A glutamate projects from an exposed β-strand at the centre of this site on a sensor histidine kinase from Streptococcus suis. A 78-residue minibinder pairs its first strand with that strand and lays its second helix across the neighbouring sheet. All structures and binding changes described here are computed, not measured in the laboratory.

Target sequence: PAVKSLLSSKMLEAQKKGIAISVEVDAEIEPPDLELIEFITILSILLDNAIDAAEQCTNGNIVFAYFQEDDRKIVVVENTTVEDKVSTSHIFEYGHSTKGDNRGIGLANVKAILDSYPKFSISTNSNNHRFVQELVFIDEG

Starting binder: LPPLMNFIVYVIFGGIMKPFEMVVPRLDSKEEMIEEFKKYVKKFEELVKEIPGFDPDHVKRIVGHMEKRFYRKLKKLN

Backbone model:
């Protein structure tokens, strides 16, 4: 419900900006075992970053996927970038942004939230004008 | 048995979010499940051709994610 509302809002925002976006969601997937507000915050930050980057591209696009494999709940956010390869070494450091110094702390907040949970992680890869972030949530049980 | 894959892809068409549901059941053979999966992929590809501005590279990426997930799940069957 809250996640679906967030995704709908971001999809419409992307469409208004001329960004092609698709959202894949497993039909009966439950949220990961973290506070709902934290999960919404993480998704919002990743999607806003994806929209910002894809908006700068001529034919920008975003793929969002949320699915489960065994005991892992996985979120993938993939977007186009103007750059062929975005450096991934420092993107989670506070102050890292090409825009808005006071507002370049979103990914650092994502990392901070995930670091408070021992079995949650984020990984990042960039190549061929694509930027891919993958969140893995393994519930504590 | 639960289906091998049961997920929804949402796309925007004409300013409206439209769902595309994929349900690949568990069948007697891997070949039957592959055939079902390919039918859904073909239906999805026909749907997105009608979306203005939806470029072929984006469609290829969406389908690529679907295929990765499908064949990974298929490989785990015994």
């Amino acid at each position: 419900p809250a996640v679906k509302s967030l995704l709908s809002s971001k999809m419409l925002e992307a469409q208004k900006k001329g960004i092609a976006i698709s959202v894949e969601v497993d039909a009966e997937i439950e949220p990961p075992d973290l506070e709902l507000i934290e999960f919404i915050t993480i998704l919002s930050i990743l999607l806003d970053n994806a929209i910002d980057a894809a908006e700068q591209c001529t034919n920008g696009n975003i793929v969002f996927a949320y699915f489960q494999e065994d005991d892992r709940k996985i979120v993938v956010v993939e977007n186009t970038t103007v750059e062929d390869k975005v450096s991934t070494s420092h993107i989670f450091e506070y102050g890292h942004s090409t825009k808005g110094d006071n507002r370049g702390i979103g990914l650092a907040n994502v990392k901070a939230i995930l670091d408070s949970y021992p079995k949650f992680s984020i990984s990042t890869n960039s190549n061929n004008h694509r930027f891919v972030q993958e969140l893995v949530f393994i519930d504590e049980g | 048995l639960p289906p091998l894959m049961n997920f929804i892809v949402y796309v925007i068409f004409g300013g409206i979010m439209k769902p595309f549901e994929m349900v690949v059941p568990r069948l007697d053979s891997k070949e039957e499940m592959i055939e079902e999966f390919k039918k859904y992929v073909k239906k999805f590809e026909e749907l997105v051709k009608e979306i203005p501005g939806f470029d072929p590279d984006h469609v290829k990426r969406i389908v690529g994610h679907m295929e990765k997930r499908f064949y990974r799940k298929l490989k785990k069957l015994n």

The glutamate, target E24, lies against binder F7 and V9. Binder N6, I8 and Y10 form backbone hydrogen bonds along the target strand, while the helix offers basic side chains to nearby carboxylates. Each step makes a substitution in the parent, the best binder so far, which stays the same unless a replacement is stated.

## Step 1: Y10→M

Binder Y10 rests against target M11 and V23 and pairs with the V23 backbone. The predicted result of Y10→M is that binding deteriorates sharply. No reliable pose emerges, so the new contacts are unknown. Methionine offers the same backbone groups, which suggests that the tyrosine side chain itself matters.

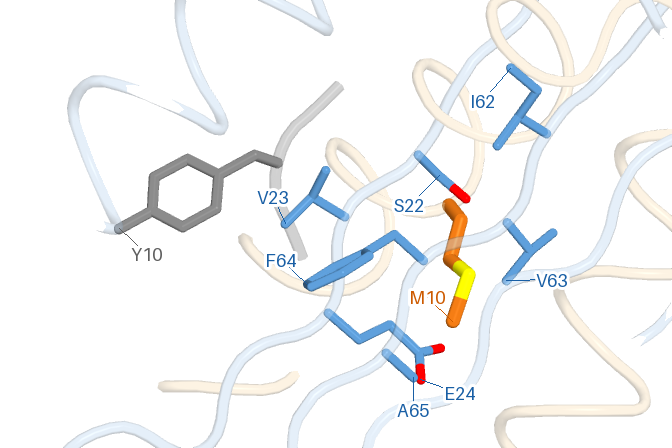
Y10→M laid onto the parent's pose near target S22, V23 and E24, with the old side chain gray, the new one orange and target residues blue. Dashes in these pictures mark polar contacts in a single prediction; the text goes by what most predictions agree on, which may be fewer bonds.

## Step 2: I12→V

Binder I12 reaches from the first strand to target M11, L12 and Q15. With I12→V, the binder is predicted to bind more strongly, and it becomes the parent. Valine keeps M11 and Q15 but leaves L12, while binder V11 meets target S22 and binder H58 hydrogen-bonds to target N61. One carbon fewer may let the strand settle more comfortably.

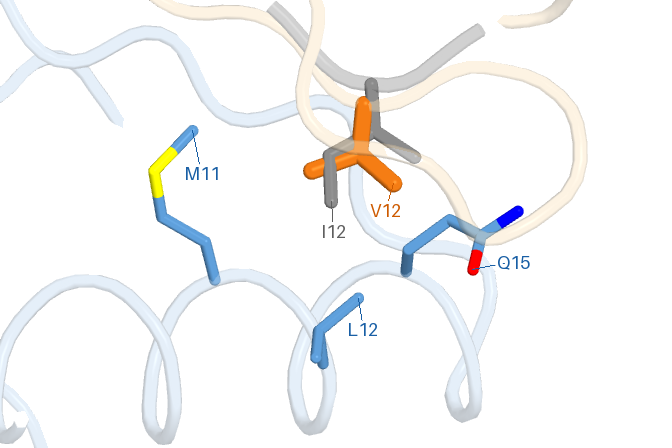
I12→V beside target M11, L12 and Q15.

## Step 3: V12→D

Binder V12 touches M11 and Q15 on the target helix. Relative to the parent, V12→D lowers predicted affinity. Aspartate hydrogen-bonds to Q15 but loses M11, as does binder Y10. The new bond probably cannot repay the lost nonpolar contact and the cost of stripping water from a carboxylate.

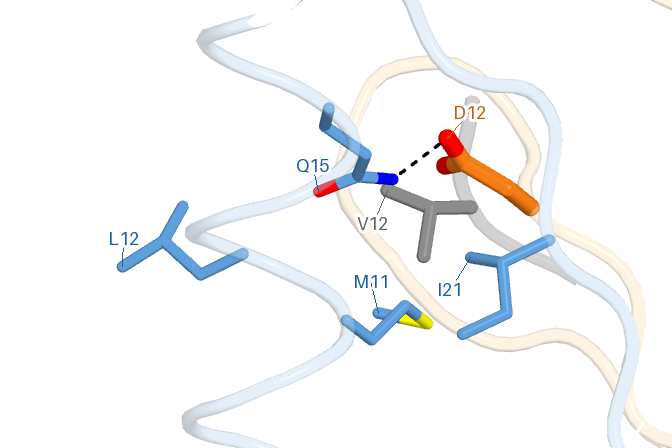
V12→D with target M11, L12, Q15 and I21.

## Step 4: R69→Q

In the parent's second helix, R69 forms salt bridges with target E24 and D26 and leans on target F67. R69→Q seems to hurt modelled binding. Glutamine retains F67 but neither bridge, suggesting that these acids favor a long, positive side chain over a neutral amide.

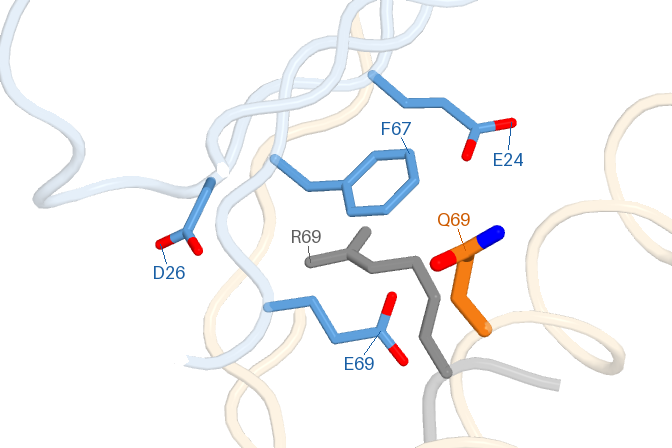
R69→Q among target E24, D26, F67 and E69.

## Step 5: V12→L

The parent's V12 presents a β-branched side chain to target M11 and Q15. For V12→L, the prediction is that binding deteriorates. Leucine keeps only Q15, and binder V11 loses its packing against target S22. Hydrophobicity alone appears insufficient here, since both leucine and isoleucine fare worse than the more compact valine.

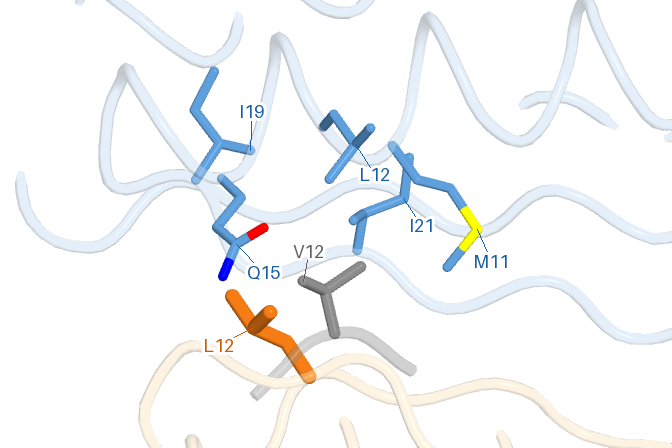
V12→L near target M11, L12, Q15, I19 and I21.

## Step 6: N6→E

Binder N6 sits at one end of the paired strand, touching target A27 and hydrogen-bonding to its backbone. The N6→E variant is expected to bind far more weakly than the parent. It cannot be placed with confidence. Repulsion from the acidic target strand is plausible, but no contacts are available to confirm it.

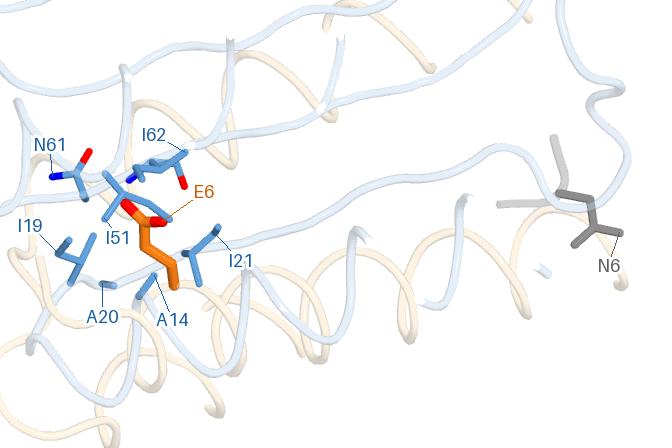
N6→E laid onto the parent's pose, with target residues including I19, A20, I21 and N61.

## Step 7: G15→L

Binder G15, in the loop after the first strand, only grazes target L12 and Q15. Against the parent as baseline, G15→L greatly lowers computed affinity and leaves the pose uncertain. Glycine permits backbone angles that other residues resist, so leucine may distort the turn or crowd the target helix.

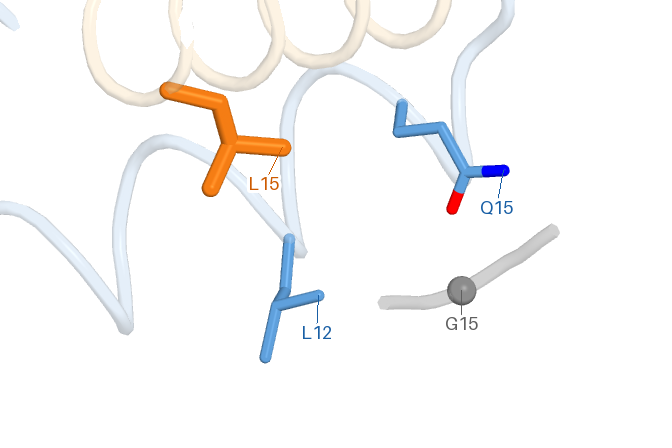
G15→L overlaid on the parent's pose beside target L12 and Q15.

## Step 8: F54→Q

From a binder loop, F54 rests on target A20. In the prediction, F54→Q appears to weaken binding. Glutamine finds no lasting partner, and the contacts of binder H58 rearrange. An aromatic ring probably covers the alanine's methyl group better than a polar amide does.

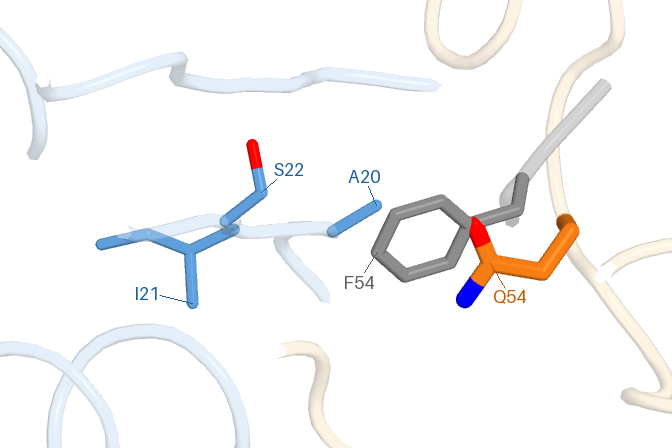
F54→Q near target A20, I21 and S22.

## Step 9: I8→M

Binder I8 pairs with target V25, backbone to backbone. The upshot of I8→M is a large predicted loss of binding, with no dependable pose. Although the original hydrogen bonding needs no particular side chain, β-branched isoleucine favors an extended backbone, and flexible methionine may support that shape less well.

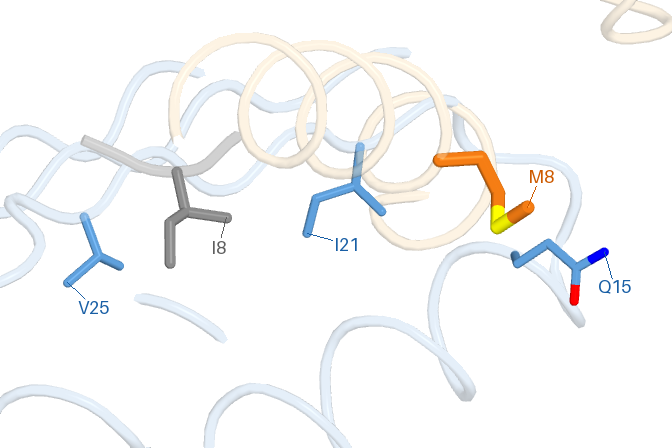
I8→M laid onto the parent's pose, with target Q15, I21 and V25.

## Step 10: P19→E

Binder P19 lies in the second strand and has no persistent contact with the target. Carrying P19→E, the binder is predicted to bind much more weakly than the parent. Its placement is unresolved, and contacts do not explain the loss. The proline may help shape the binder's own fold.

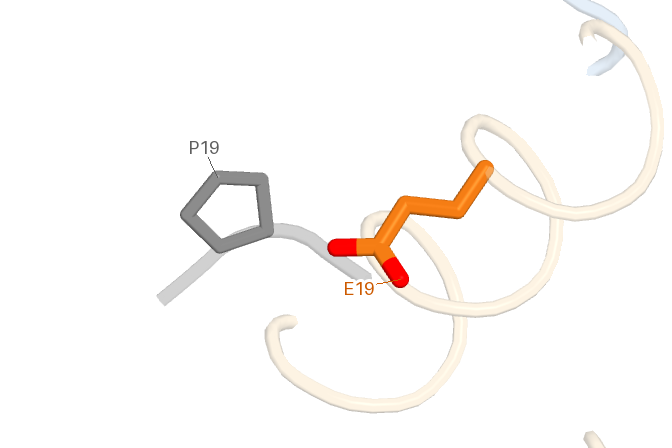
P19→E overlaid on the parent's pose, with no target residue close enough to draw.

## Step 11: F13→Y

Binder F13, in the first strand, has no steady partner on the target. Compared with the parent, F13→Y greatly raises predicted affinity and is carried forward. Tyrosine lies against target A20, and binder V12 gains both packing and a backbone hydrogen bond with target I21. Binder N6 and Y10 lose some packing. The added hydroxyl may favor a ring position that lets the strand pairing extend.

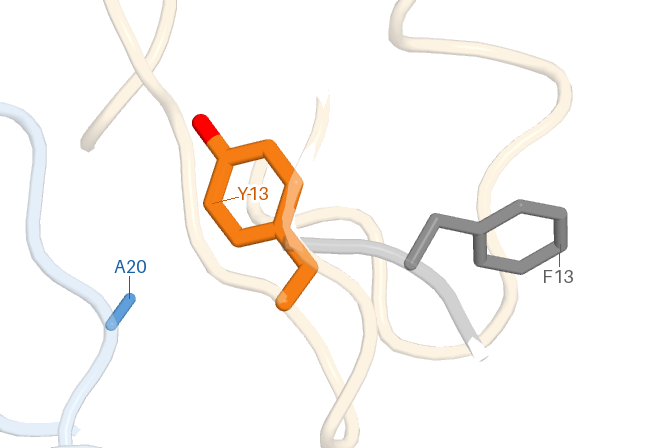
F13→Y beside target A20, with the old binder laid onto the new pose.

## Step 12: V11→A

In the new parent, V11 only brushes target I21 and S22. V11→A seems to hurt computed binding. Alanine makes the same faint contacts, while binder M17 loses target M11. These changes explain little, and valine's stronger preference for β-structure may be what is missed.

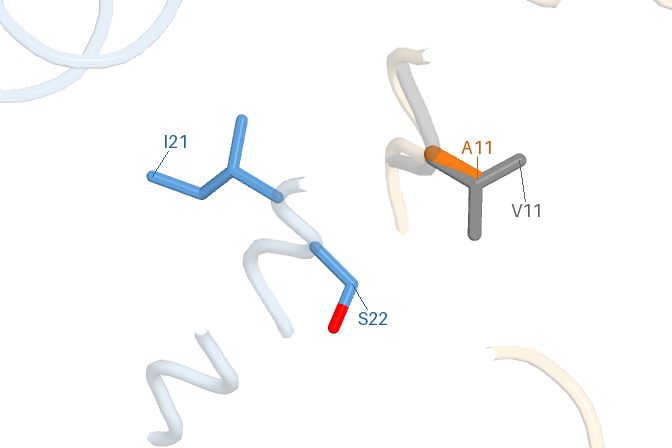
V11→A next to target I21 and S22.

## Step 13: M17→A

Binder M17 extends from the second strand to target M11. The prediction for M17→A is that binding holds about steady, and the parent is kept. Alanine loses the contact, but binder Y10 regains packing with target M11 and V23, and the backbone of binder G14 hydrogen-bonds to target Q15. These gains may offset the loss.

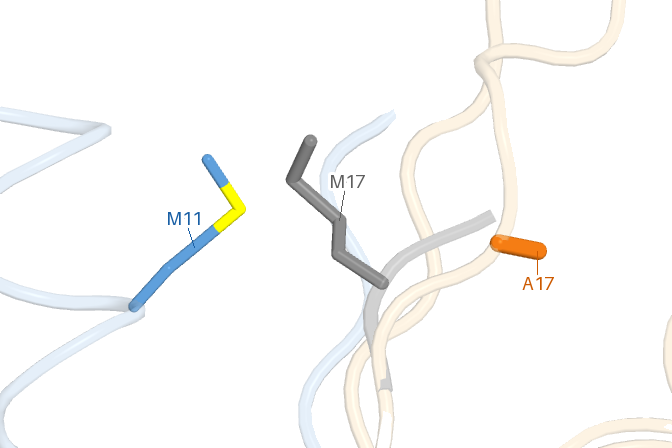
M17→A opposite target M11.

## Step 14: M66→W

Binder M66, on the second helix, just reaches target E24. The M66→W variant is predicted to bind more strongly than the parent and replaces it. Tryptophan hydrogen-bonds to E24 and binder D55 meets target A20, although binder R69 loses its bridge to target D26. The likely advantage is the indole NH, a donor for the carboxylate that methionine's side chain lacks.

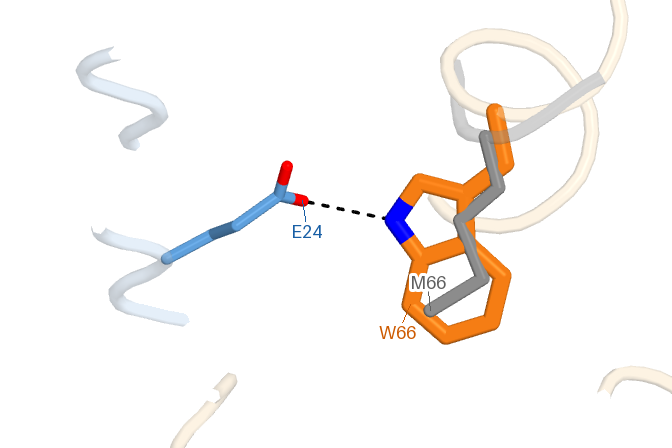
M66→W beside target E24.

## Step 15: R72→A

Farther along the helix, binder R72 forms a salt bridge with target E69. R72→A keeps predicted affinity near the parent's level and is not adopted. The bridge disappears with nothing in its place. This ion pair probably contributes little, as is common when water competes for both charges.

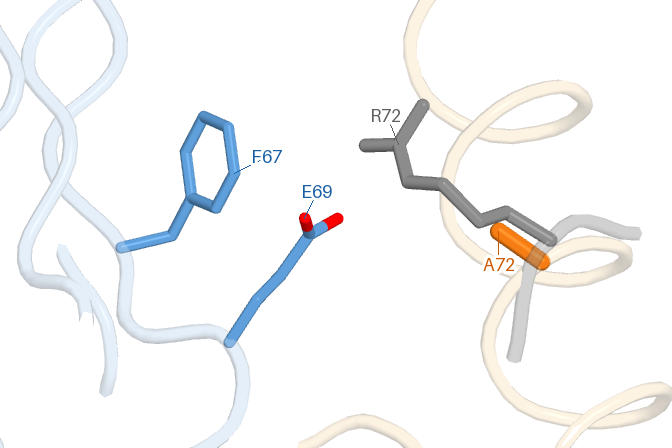
R72→A near target F67 and E69.

## Step 16: H58→L

Binder H58, in the same helix, touches target A20, I21, S22 and N61, and hydrogen-bonds to S22 and the backbone of target I62. H58→L seems to matter little for modelled binding, so the parent stays. Leucine keeps only N61, while binder Y10 and R61 gain packing with target M11 and E78, respectively. Histidine's bonds may only just repay the cost of burying its polar atoms.

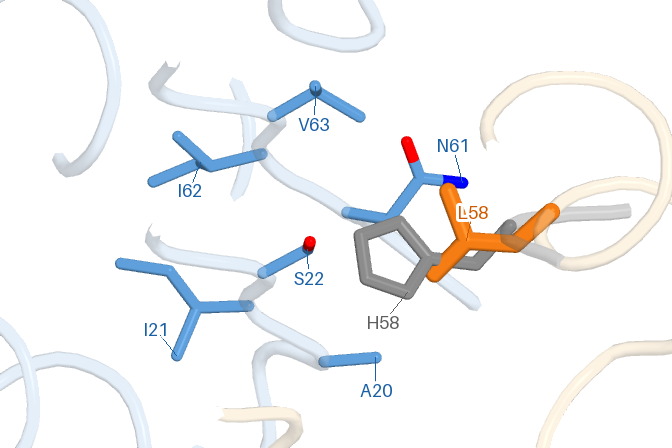
H58→L among target A20, I21, S22, N61, I62 and V63.

## Step 17: V12→K

Binder V12 now nestles among target M11, Q15 and I21 and pairs with the I21 backbone. The computed result of V12→K is that binding deteriorates. Lysine keeps the backbone bond, M11 and Q15, but loses the packing against I21. A long, charged side chain appears ill suited to a space that fits a short, nonpolar one.

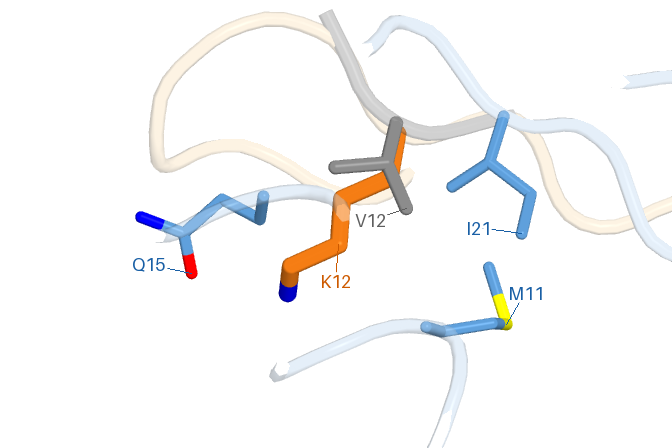
V12→K with target M11, Q15 and I21.

## What the target favors

The best design carries I12→V + F13→Y + M66→W. It is predicted to bind far better than the starting binder, and its interface is modelled with confidence.

Final binder: LPPLMNFIVYVVYGGIMKPFEMVVPRLDSKEEMIEEFKKYVKKFEELVKEIPGFDPDHVKRIVGHWEKRFYRKLKKLN

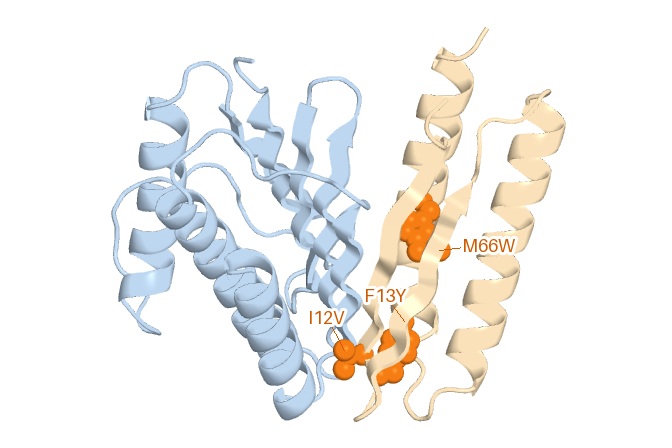
The whole final complex, with the target pale blue, the binder pale orange and the side chains that differ from the start as orange spheres.

The predictions favor a binder strand paired with the target backbone at I21, V23, V25 and A27. Among the residues compared, that strand does best with asparagine at position 6, β-branched side chains at 8 and 11, tyrosines at 10 and 13, and a compact, nonpolar valine at 12. Elsewhere in the binder, they favor aromatic F54, a hydrogen-bond donor such as tryptophan at 66 and a positive charge at 69, the last two both engaging target E24. Binder M17, H58 and R72 each tolerate the single replacement tried, despite their contacts.

The predictions argue against larger or charged side chains at binder position 12, glutamine at 54 or 69, and alanine at 11. They argue most strongly against methionine at 8 or 10, glutamate at 6 or 19, and leucine in place of the loop glycine at 15.